Student: The target is a DUF4272 domain-containing protein from a Saprospirales bacterium.

Target sequence: MATLVNEKTIEGIIESLEENNKLLALEKRWEENFPAISDYLNQDNFSLLIDEEKAYVSFIVAVIFLSWEEKFGKFDKDLKPKKLEKIEEENWEKLNNAKGKTFREKLDVFFDGYTQEDLLAFIEDSIQDDEEQMVSGAARDIVFICAITILDTIIDREESNPFNKAW

Starting binder: RRRFGSSKWIRRALKIILFRLLKKGGLAEFLEKLERIDDEEFEEFLEELAEEAPDSFARIAKRFLRRLR

Backbone model:
């Protein structure tokens, strides 16, 4: 039975991140214990992002990571870099082939059948703006792909773990 | 399709990001002020930052004000 990381959990994590140094502490935890995540967030395509955009990506990924941990318990293993790379390539192809007049319409294909719809809605709402924005139009795709790739990789790992299946 | 939450989380997100940026940038006076203000004072804080901080942080403050307004 699939269990949803719901909006209430996600909003609770956002509120908790207002506590001093929590985002910085998580970033250090990634550097020490989750190098695949840390390296992914520092990859070359992120050099196109300015400082506040990089900080915003870290925030989005922190919300995903901590919301999952709040619901399912703390991660004890890093993600696999080759899984991140493969899933990212699939997500780029999917986005590049997506149809729609607006960015929101193009994301319909990502929501179809998606098991963690509240987290995906959080990602979309964090970057989807039709006006002056936290992320530029060019950066928007990069930020979306980064966020959904990390989430997809977490989901893929959990689906591959037989101990998480109750039936 | 559903929208996530309300626009109130955006204000929280910007505060979280700004704290991180101020901490890494070493702007201790502004960081201490940010820690003490109420949510309602955040836009006034951004206006002060836009006027008094180094250029890179002044730009960030102006960008955040536009996002909130």
């Amino acid at each position: 039975m699939a269990t949803l990381v719901n909006e209430k959990t996600i909003e609770g994590i956002i509120e908790s991140l207002e506590e001093n140094n929590k985002l910085l502490a998580l970033e250090k935890r990634w550097e020490e214990n989750f190098p695949a995540i840390s390296d992914y967030l520092n990859q070359d395509n992120f050099s196109l992002l300015i400082d506040e955009e990089k900080a915003y990506v870290s925030f989005i990924v922190a919300v995903i990571f901590l919301s999952w941990e709040e619901k399912f318990g703390k991660f004890d293993k890093d993600l696999k870099p080759k899984k991140l790379e493969k899933i990212e390539e699939e997500n780029w192809e999917k986005l590049n082939n997506a149809k729609g007049k607006t960015f929101r319409e193009k994301l319909d294909v990502f929501f179809d059948g998606y098991t963690q719809e509240d987290l995906l809605a959080f990602i979309e709402d964090s970057i989807q703006d039709d006006e002056e924005q936290m992320v530029s139009g060019a950066a928007r795709d990069i930020v979306f792909i980064c966020a959904i790739t990390i989430l997809d990789t977490i989901i893929d790992r959990e689906e591959s773990n037989p101990f998480n299946k109750a039936w | 399709r559903r929208r996530f939450g309300s626009s109130k989380w955006i204000r929280r997100a910007l505060k979280i990001i700004l704290f991180r940026l101020l901490k890494k940038g070493g702007l201790a006076e502004f960081l201490e002020k940010l820690e003490r203000i109420d949510d309602e004072e955040f836009e006034e804080f951004l206006e002060e930052l836009a006027e008094e901080a180094p250029d890179s942080f002044a730009r960030i403050a102006k960008r955040f004000l536009r996002r909130l307004r």

Tutor: Every structure and every change in binding here is computed, not measured.

Student: Can Arg3→Leu with Glu35→Leu be regarded as beneficial?

Tutor: No, the predicted harm is large. In the binder's opening loop, Arg3 sits near the target's like-charged Arg104, while leucine only grazes target Ala121 and Asp125. In helix 2, Glu35 hydrogen-bonds to target Asn20, which leucine cannot do. Losing that bond may outweigh any relief from repulsion, though the changes are not tested separately. The starting binder remains our template.

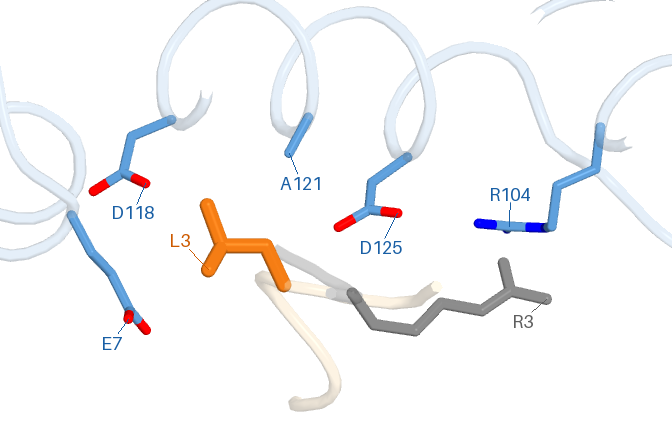
Arg3→Leu near target Arg104, Ala121 and Asp125, with the old side chain gray, the new one orange and target residues blue. These views use one predicted model apiece and draw its polar contacts as dashes; the text counts only contacts that most of the models share.

Student: Do Lys15→Asn and Arg66→Glu compromise binding relative to the template?

Tutor: Yes, predicted binding falls sharply, so the template stays. Lys15 in helix 1 forms a salt bridge with target Glu18, as Arg66 in helix 4 does with target Glu132. Neither replacement holds a lasting contact. Removing positive charge opposite these acidic residues is the likely cost.

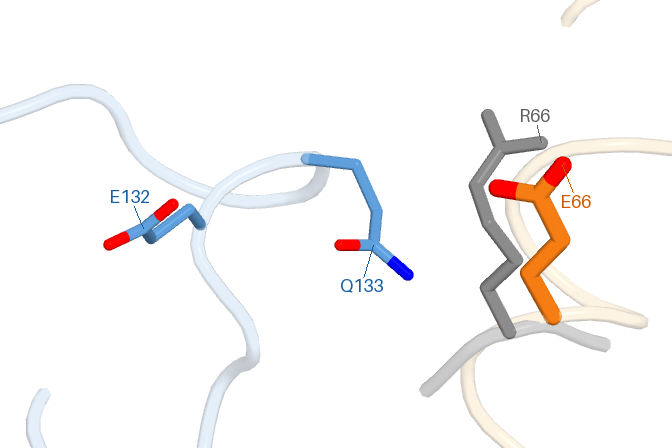
Arg66→Glu beside target Glu132 and Gln133.

Student: Is Arg59→Lys with Ile60→Phe bad news for binding?

Tutor: Yes, predicted binding suffers badly, and both are dropped. These helix 4 residues meet target Glu52, Arg59 through a salt bridge and Ile60 through packing. The mutant has no reliable placement on the target, so crowding by the ring or lysine's shorter reach are only guesses.

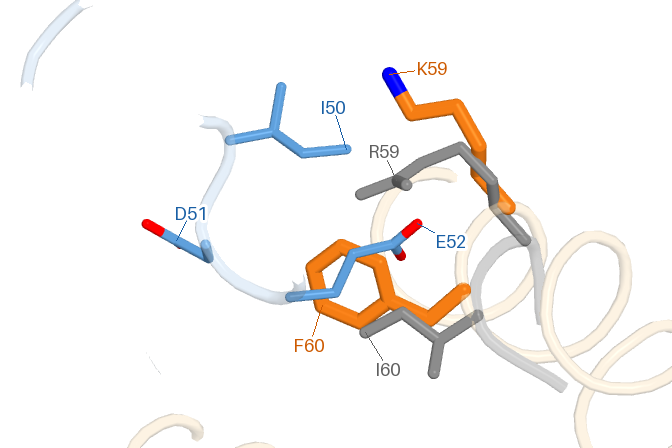
Arg59→Lys and Ile60→Phe near target Ile50, Asp51 and Glu52.

Student: Could Arg20→Leu, Lys23→Ala and Arg63→Lys boost binding?

Tutor: Yes, predicted binding rises, and this mutant becomes the template. In helix 1, Leu20 keeps arginine's packing against target Leu23, Leu24, Glu27 and Ala55, a largely nonpolar patch that plausibly suits leucine. The salt bridge to Glu27 passes to binder Lys24, and Ala23 only brushes the target Leu24 that lysine lay against. In helix 4, Lys63 still pairs with target Glu52 and hydrogen-bonds to the Met134 backbone, but gives up Glu53 and Gln133. No single change can claim the gain.

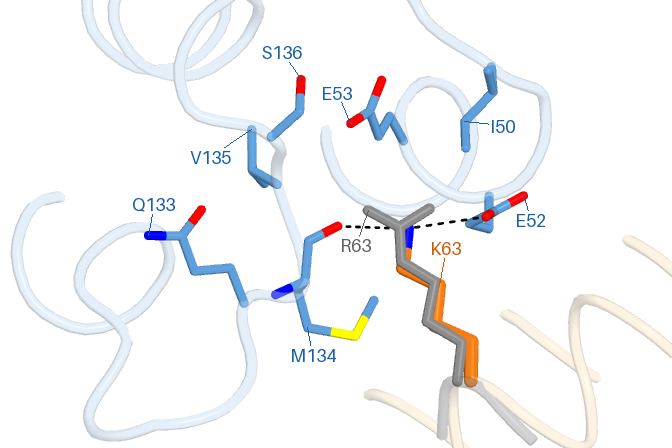
Arg63→Lys among target Glu52, Glu53, Gln133 and Met134.

Student: Do Arg3→Asn and Ile17→Asn strengthen or weaken the complex?

Tutor: They weaken it greatly in the prediction, so neither is kept. In this template, Arg3 has a salt bridge to target Asp130, and Ile17 in helix 1 rests on target Ala55, Tyr56 and Phe59. No trustworthy complex emerges, but a polar amide would probably fit that hydrophobic surface poorly.

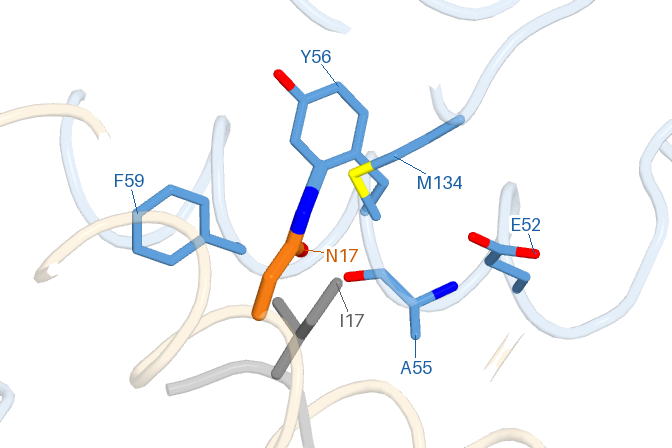
Ile17→Asn facing target Ala55, Tyr56 and Phe59.

Student: Hypothetically, would Ile17→Met, Phe19→Pro and Arg66→Glu make the binder worse or better?

Tutor: Much worse, by prediction, and the template stands. The mutant's position is too uncertain to read contacts from. Methionine stays nonpolar, but proline may distort helix 1 where Phe19 lies against target Asn20 and Asn21. Glu66 again puts negative charge where arginine paired with target Glu132.

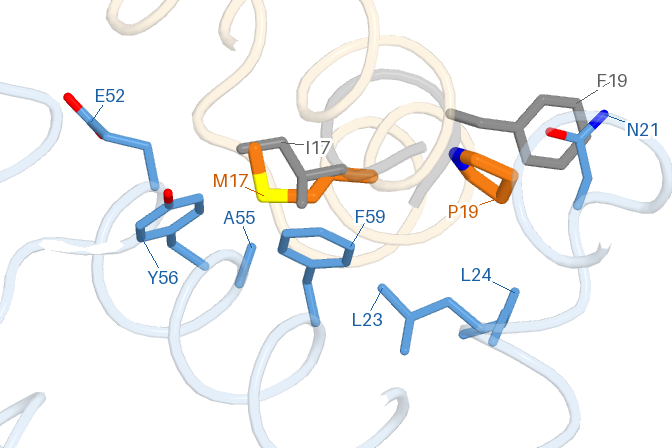
Ile17→Met and Phe19→Pro near target Asn21, Ala55, Tyr56 and Phe59.

Student: Is Leu20→Ala with Asp39→Glu beneficial?

Tutor: No, it is predicted to be inconsequential, and the template is unchanged. Ala20 touches only target Leu24, losing the rest of leucine's patch. In helix 3, Asp39 sits near the like-charged target Glu18, whereas Glu39 makes no stable contact. Either less repulsion offsets the lost packing, or neither matters much.

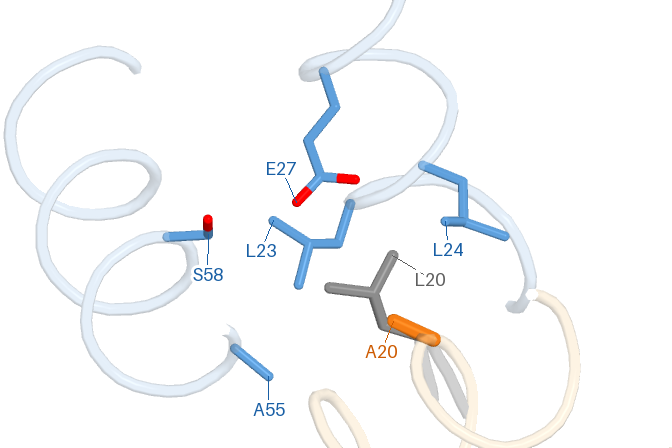
Leu20→Ala beside target Leu23, Leu24, Glu27 and Ala55.

Student: Do Leu21→Val and Arg67→Tyr compromise binding?

Tutor: Yes, predicted binding drops, so we keep the template. Leu21 in helix 1 nestles against target Asp51, Glu52 and Ala55, which the shorter valine hardly reaches. Near the binder's end, Tyr67 keeps arginine's packing on target Glu132 and Met134 and adds Gln133, but has no charge. The looser fit at 21 is a plausible cause.

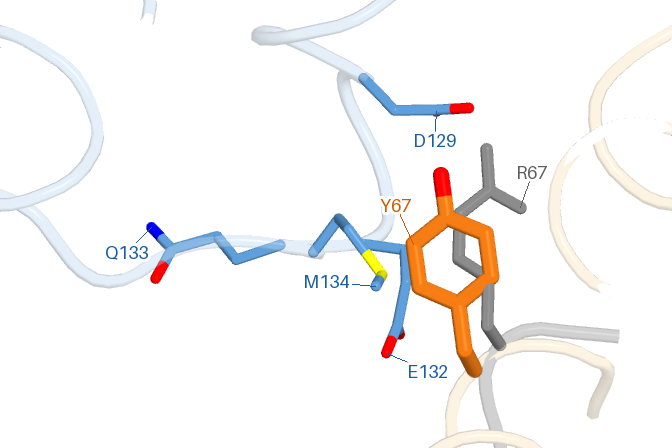
Arg67→Tyr near target Glu132, Gln133 and Met134.

Student: Are Ile17→Ala and Lys63→Tyr bad news?

Tutor: Yes, predicted binding suffers heavily, and both are discarded. Ala17 still touches target Ala55 and Tyr56 but no longer Phe59. Tyr63 lies against target Ile50 and Glu52, without lysine's salt bridge or its hydrogen bond to the Met134 backbone. Binder Phe64 also loses target Met134. Weaker packing and lost polar anchoring may both contribute.

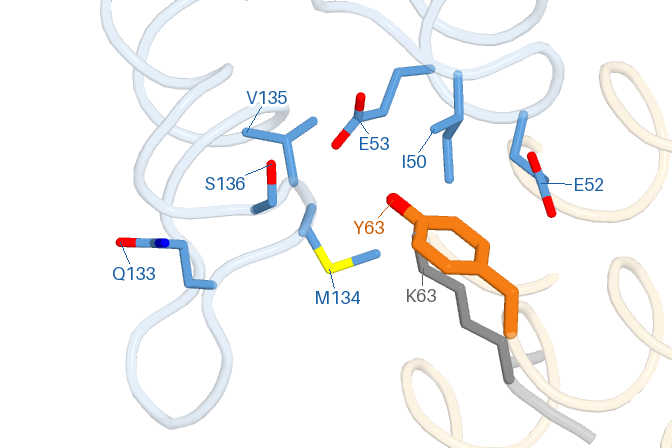
Lys63→Tyr near target Ile50, Glu52 and Met134.

Student: Could Arg1→Phe with Ile16→Leu boost binding?

Tutor: No, it is predicted to reduce it steeply, and the template holds. At the binder's tip, Arg1 forms salt bridges with target Asp108 and Glu124 and rests on Phe111. Phe1 finds no lasting partner, although binder Arg2 takes over Asp108 and Phe111. In helix 1, Leu16 keeps target Leu17 and Phe59 but loses Glu18 and Leu23, which suggests that shape matters even between isomers.

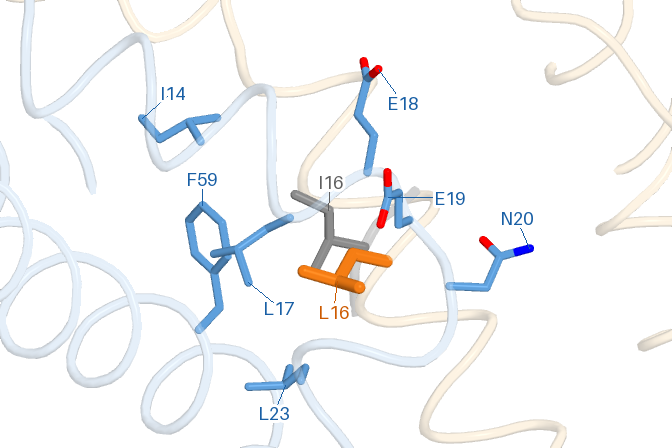
Ile16→Leu among target Leu17, Glu18, Leu23 and Phe59.

Student: Do Arg3→Ala, Leu21→Phe and Lys24→Pro strengthen or weaken the complex?

Tutor: They are predicted to weaken it severely, and none carries forward. Alanine and proline cannot supply the salt bridges from Arg3 to target Asp130 and from Lys24 to target Glu27. Proline may also disturb the end of helix 1, and Phe21 may crowd target Ala55. Without a dependable modelled complex, those remain conjectures.

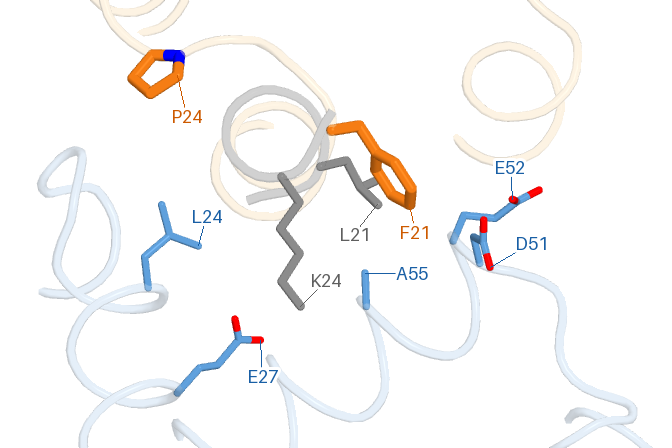
Leu21→Phe and Lys24→Pro near target Glu27, Asp51, Glu52 and Ala55.

Student: Would Phe4→Tyr, Phe19→Tyr and Leu21→Val make the binder worse or better?

Tutor: Worse, in the prediction, so the template stays. Tyr4, in the opening loop, keeps phenylalanine's contacts, including target Ile10, Ala121 and Phe122, and Tyr19 still lies against target Asn20 and Asn21. Val21 again falls short of its patch. That makes valine the leading suspect, though binder Gly5 also loses a backbone hydrogen bond to target Glu7.

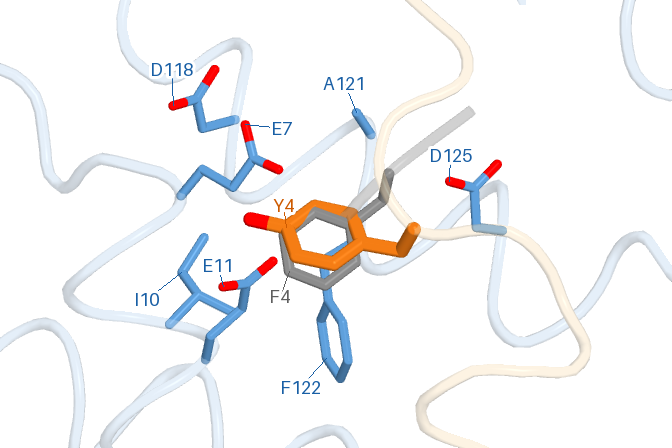
Phe4→Tyr among target Glu7, Ile10, Ala121 and Phe122.

Student: Can Phe4→Ile, Trp9→Ser and Phe19→His be regarded as beneficial?

Tutor: No, predicted binding is about the same, and they are not adopted. Ile4 keeps its backbone hydrogen bond to target Asp125 but loses Ile10 and Glu11, while His19 keeps phenylalanine's partners. In helix 1, Ser9 abandons all of tryptophan's packing, including target Ile14, Phe59 and Phe122. Binder Arg2 gains a salt bridge to target Asp118, but the contacts do not really explain why so much lost packing is tolerated.

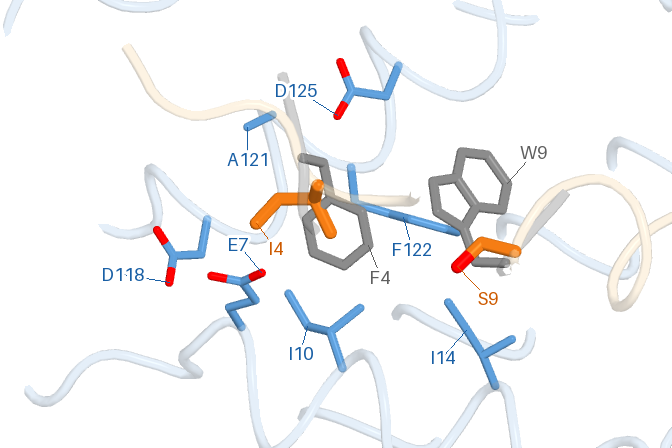
Phe4→Ile and Trp9→Ser near target Ile10, Ile14, Phe122 and Asp125.

Student: Do Arg12→Lys and Phe19→Gln compromise binding?

Tutor: No, they are a predicted improvement, and this mutant is the new template. In helix 1, Lys12 keeps the salt bridge to target Glu18 and the packing on Ile14, while releasing Glu15. Where phenylalanine only packed, Gln19 hydrogen-bonds to the backbone of target Glu18 and Asn21. An amide suits exposed backbone, so those bonds may explain the gain, though the two changes come together.

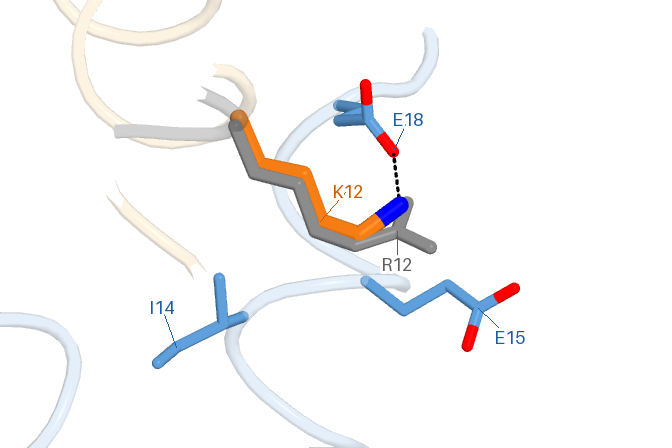
Arg12→Lys beside target Ile14, Glu15 and Glu18.

Student: Is Leu20→Tyr with Lys63→Tyr bad news?

Tutor: Yes, the predicted loss is large, and the template stands. Tyr20 keeps leucine's contacts and adds a hydrogen bond to target Glu27, but binder Gln19 loses some of its hold on target Asn21. Tyr63 again forfeits the salt bridge to target Glu52 and the bond to Met134. Both mutants carrying Tyr63 fare badly, which points toward it without proving it.

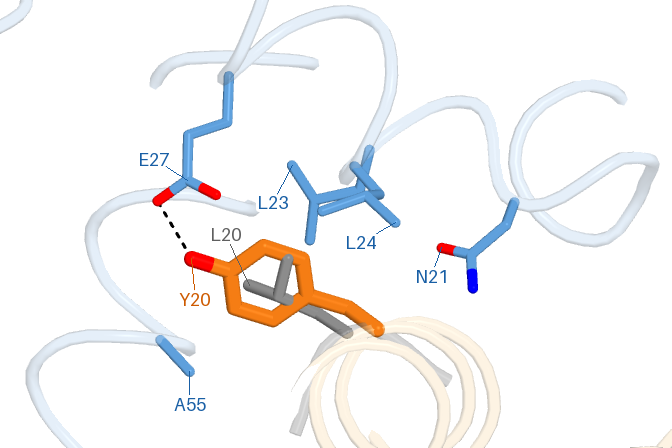
Leu20→Tyr near target Leu23, Leu24, Glu27 and Ala55.

Student: Could Ile16→Phe with Lys24→His boost binding?

Tutor: No, predicted binding falls a long way, and neither is kept. Phe16 gains target Ser58 but loses Ile14 and Glu18. Nearby, binder Ile17 loses target Phe59 and Gln19 loses hydrogen bonds, as if the bulky ring shifts the helix. His24 replaces the salt bridge to target Glu27 with a hydrogen bond, probably a weaker link.

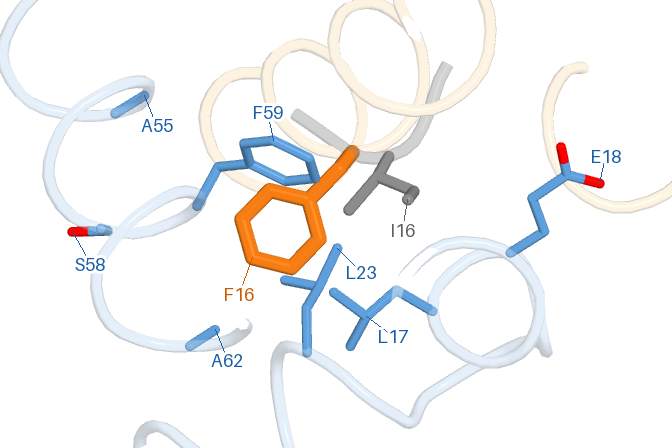
Ile16→Phe among target Leu17, Leu23, Ser58 and Phe59.

Student: Which design comes out best overall?

Tutor: The current template, which has a confidently modelled interface and is predicted to bind better than the start. It carries Arg12→Lys, Phe19→Gln, Arg20→Leu, Lys23→Ala and Arg63→Lys.

Final binder: RRRFGSSKWIRKALKIILQLLLAKGGLAEFLEKLERIDDEEFEEFLEELAEEAPDSFARIAKKFLRRLR

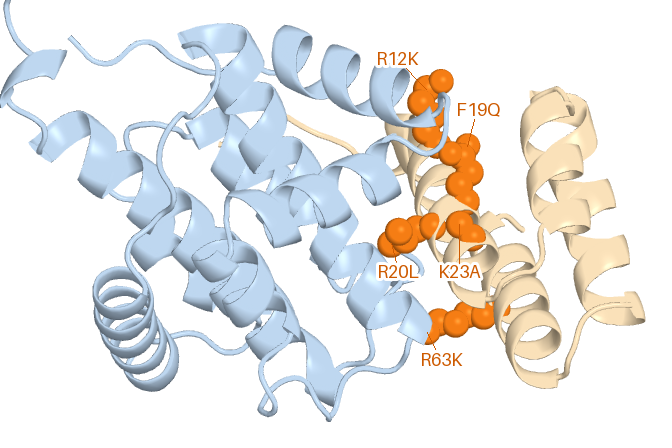
The whole final complex, with the target pale blue, the binder pale orange and side chains that differ from the start as orange spheres.

Student: So what does this target want from a binder?

Tutor: The predictions favor a closely fitted nonpolar face on helix 1: Ile16 and Ile17 against target Phe59 and its neighbors, and Leu21 against Glu52 and Ala55. Leucine suits binder position 20, though alanine appears tolerated, and glutamine at 19 can bond to the target's backbone.

Around that face, they favor positive side chains opposite the target's acids: Arg1 by Asp108 and Glu124, Lys12 by Glu18, Lys24 by Glu27, and Arg59 and Lys63 by Glu52. Binder Phe4 and Trp9 pack broadly, yet seem replaceable.

They disfavor mutants that replace Ile16 or Ile17, shorten Leu21, put proline in helix 1, or place tyrosine at 63 or glutamate at 66. Since every mutant combines changes, each of these preferences is an inference.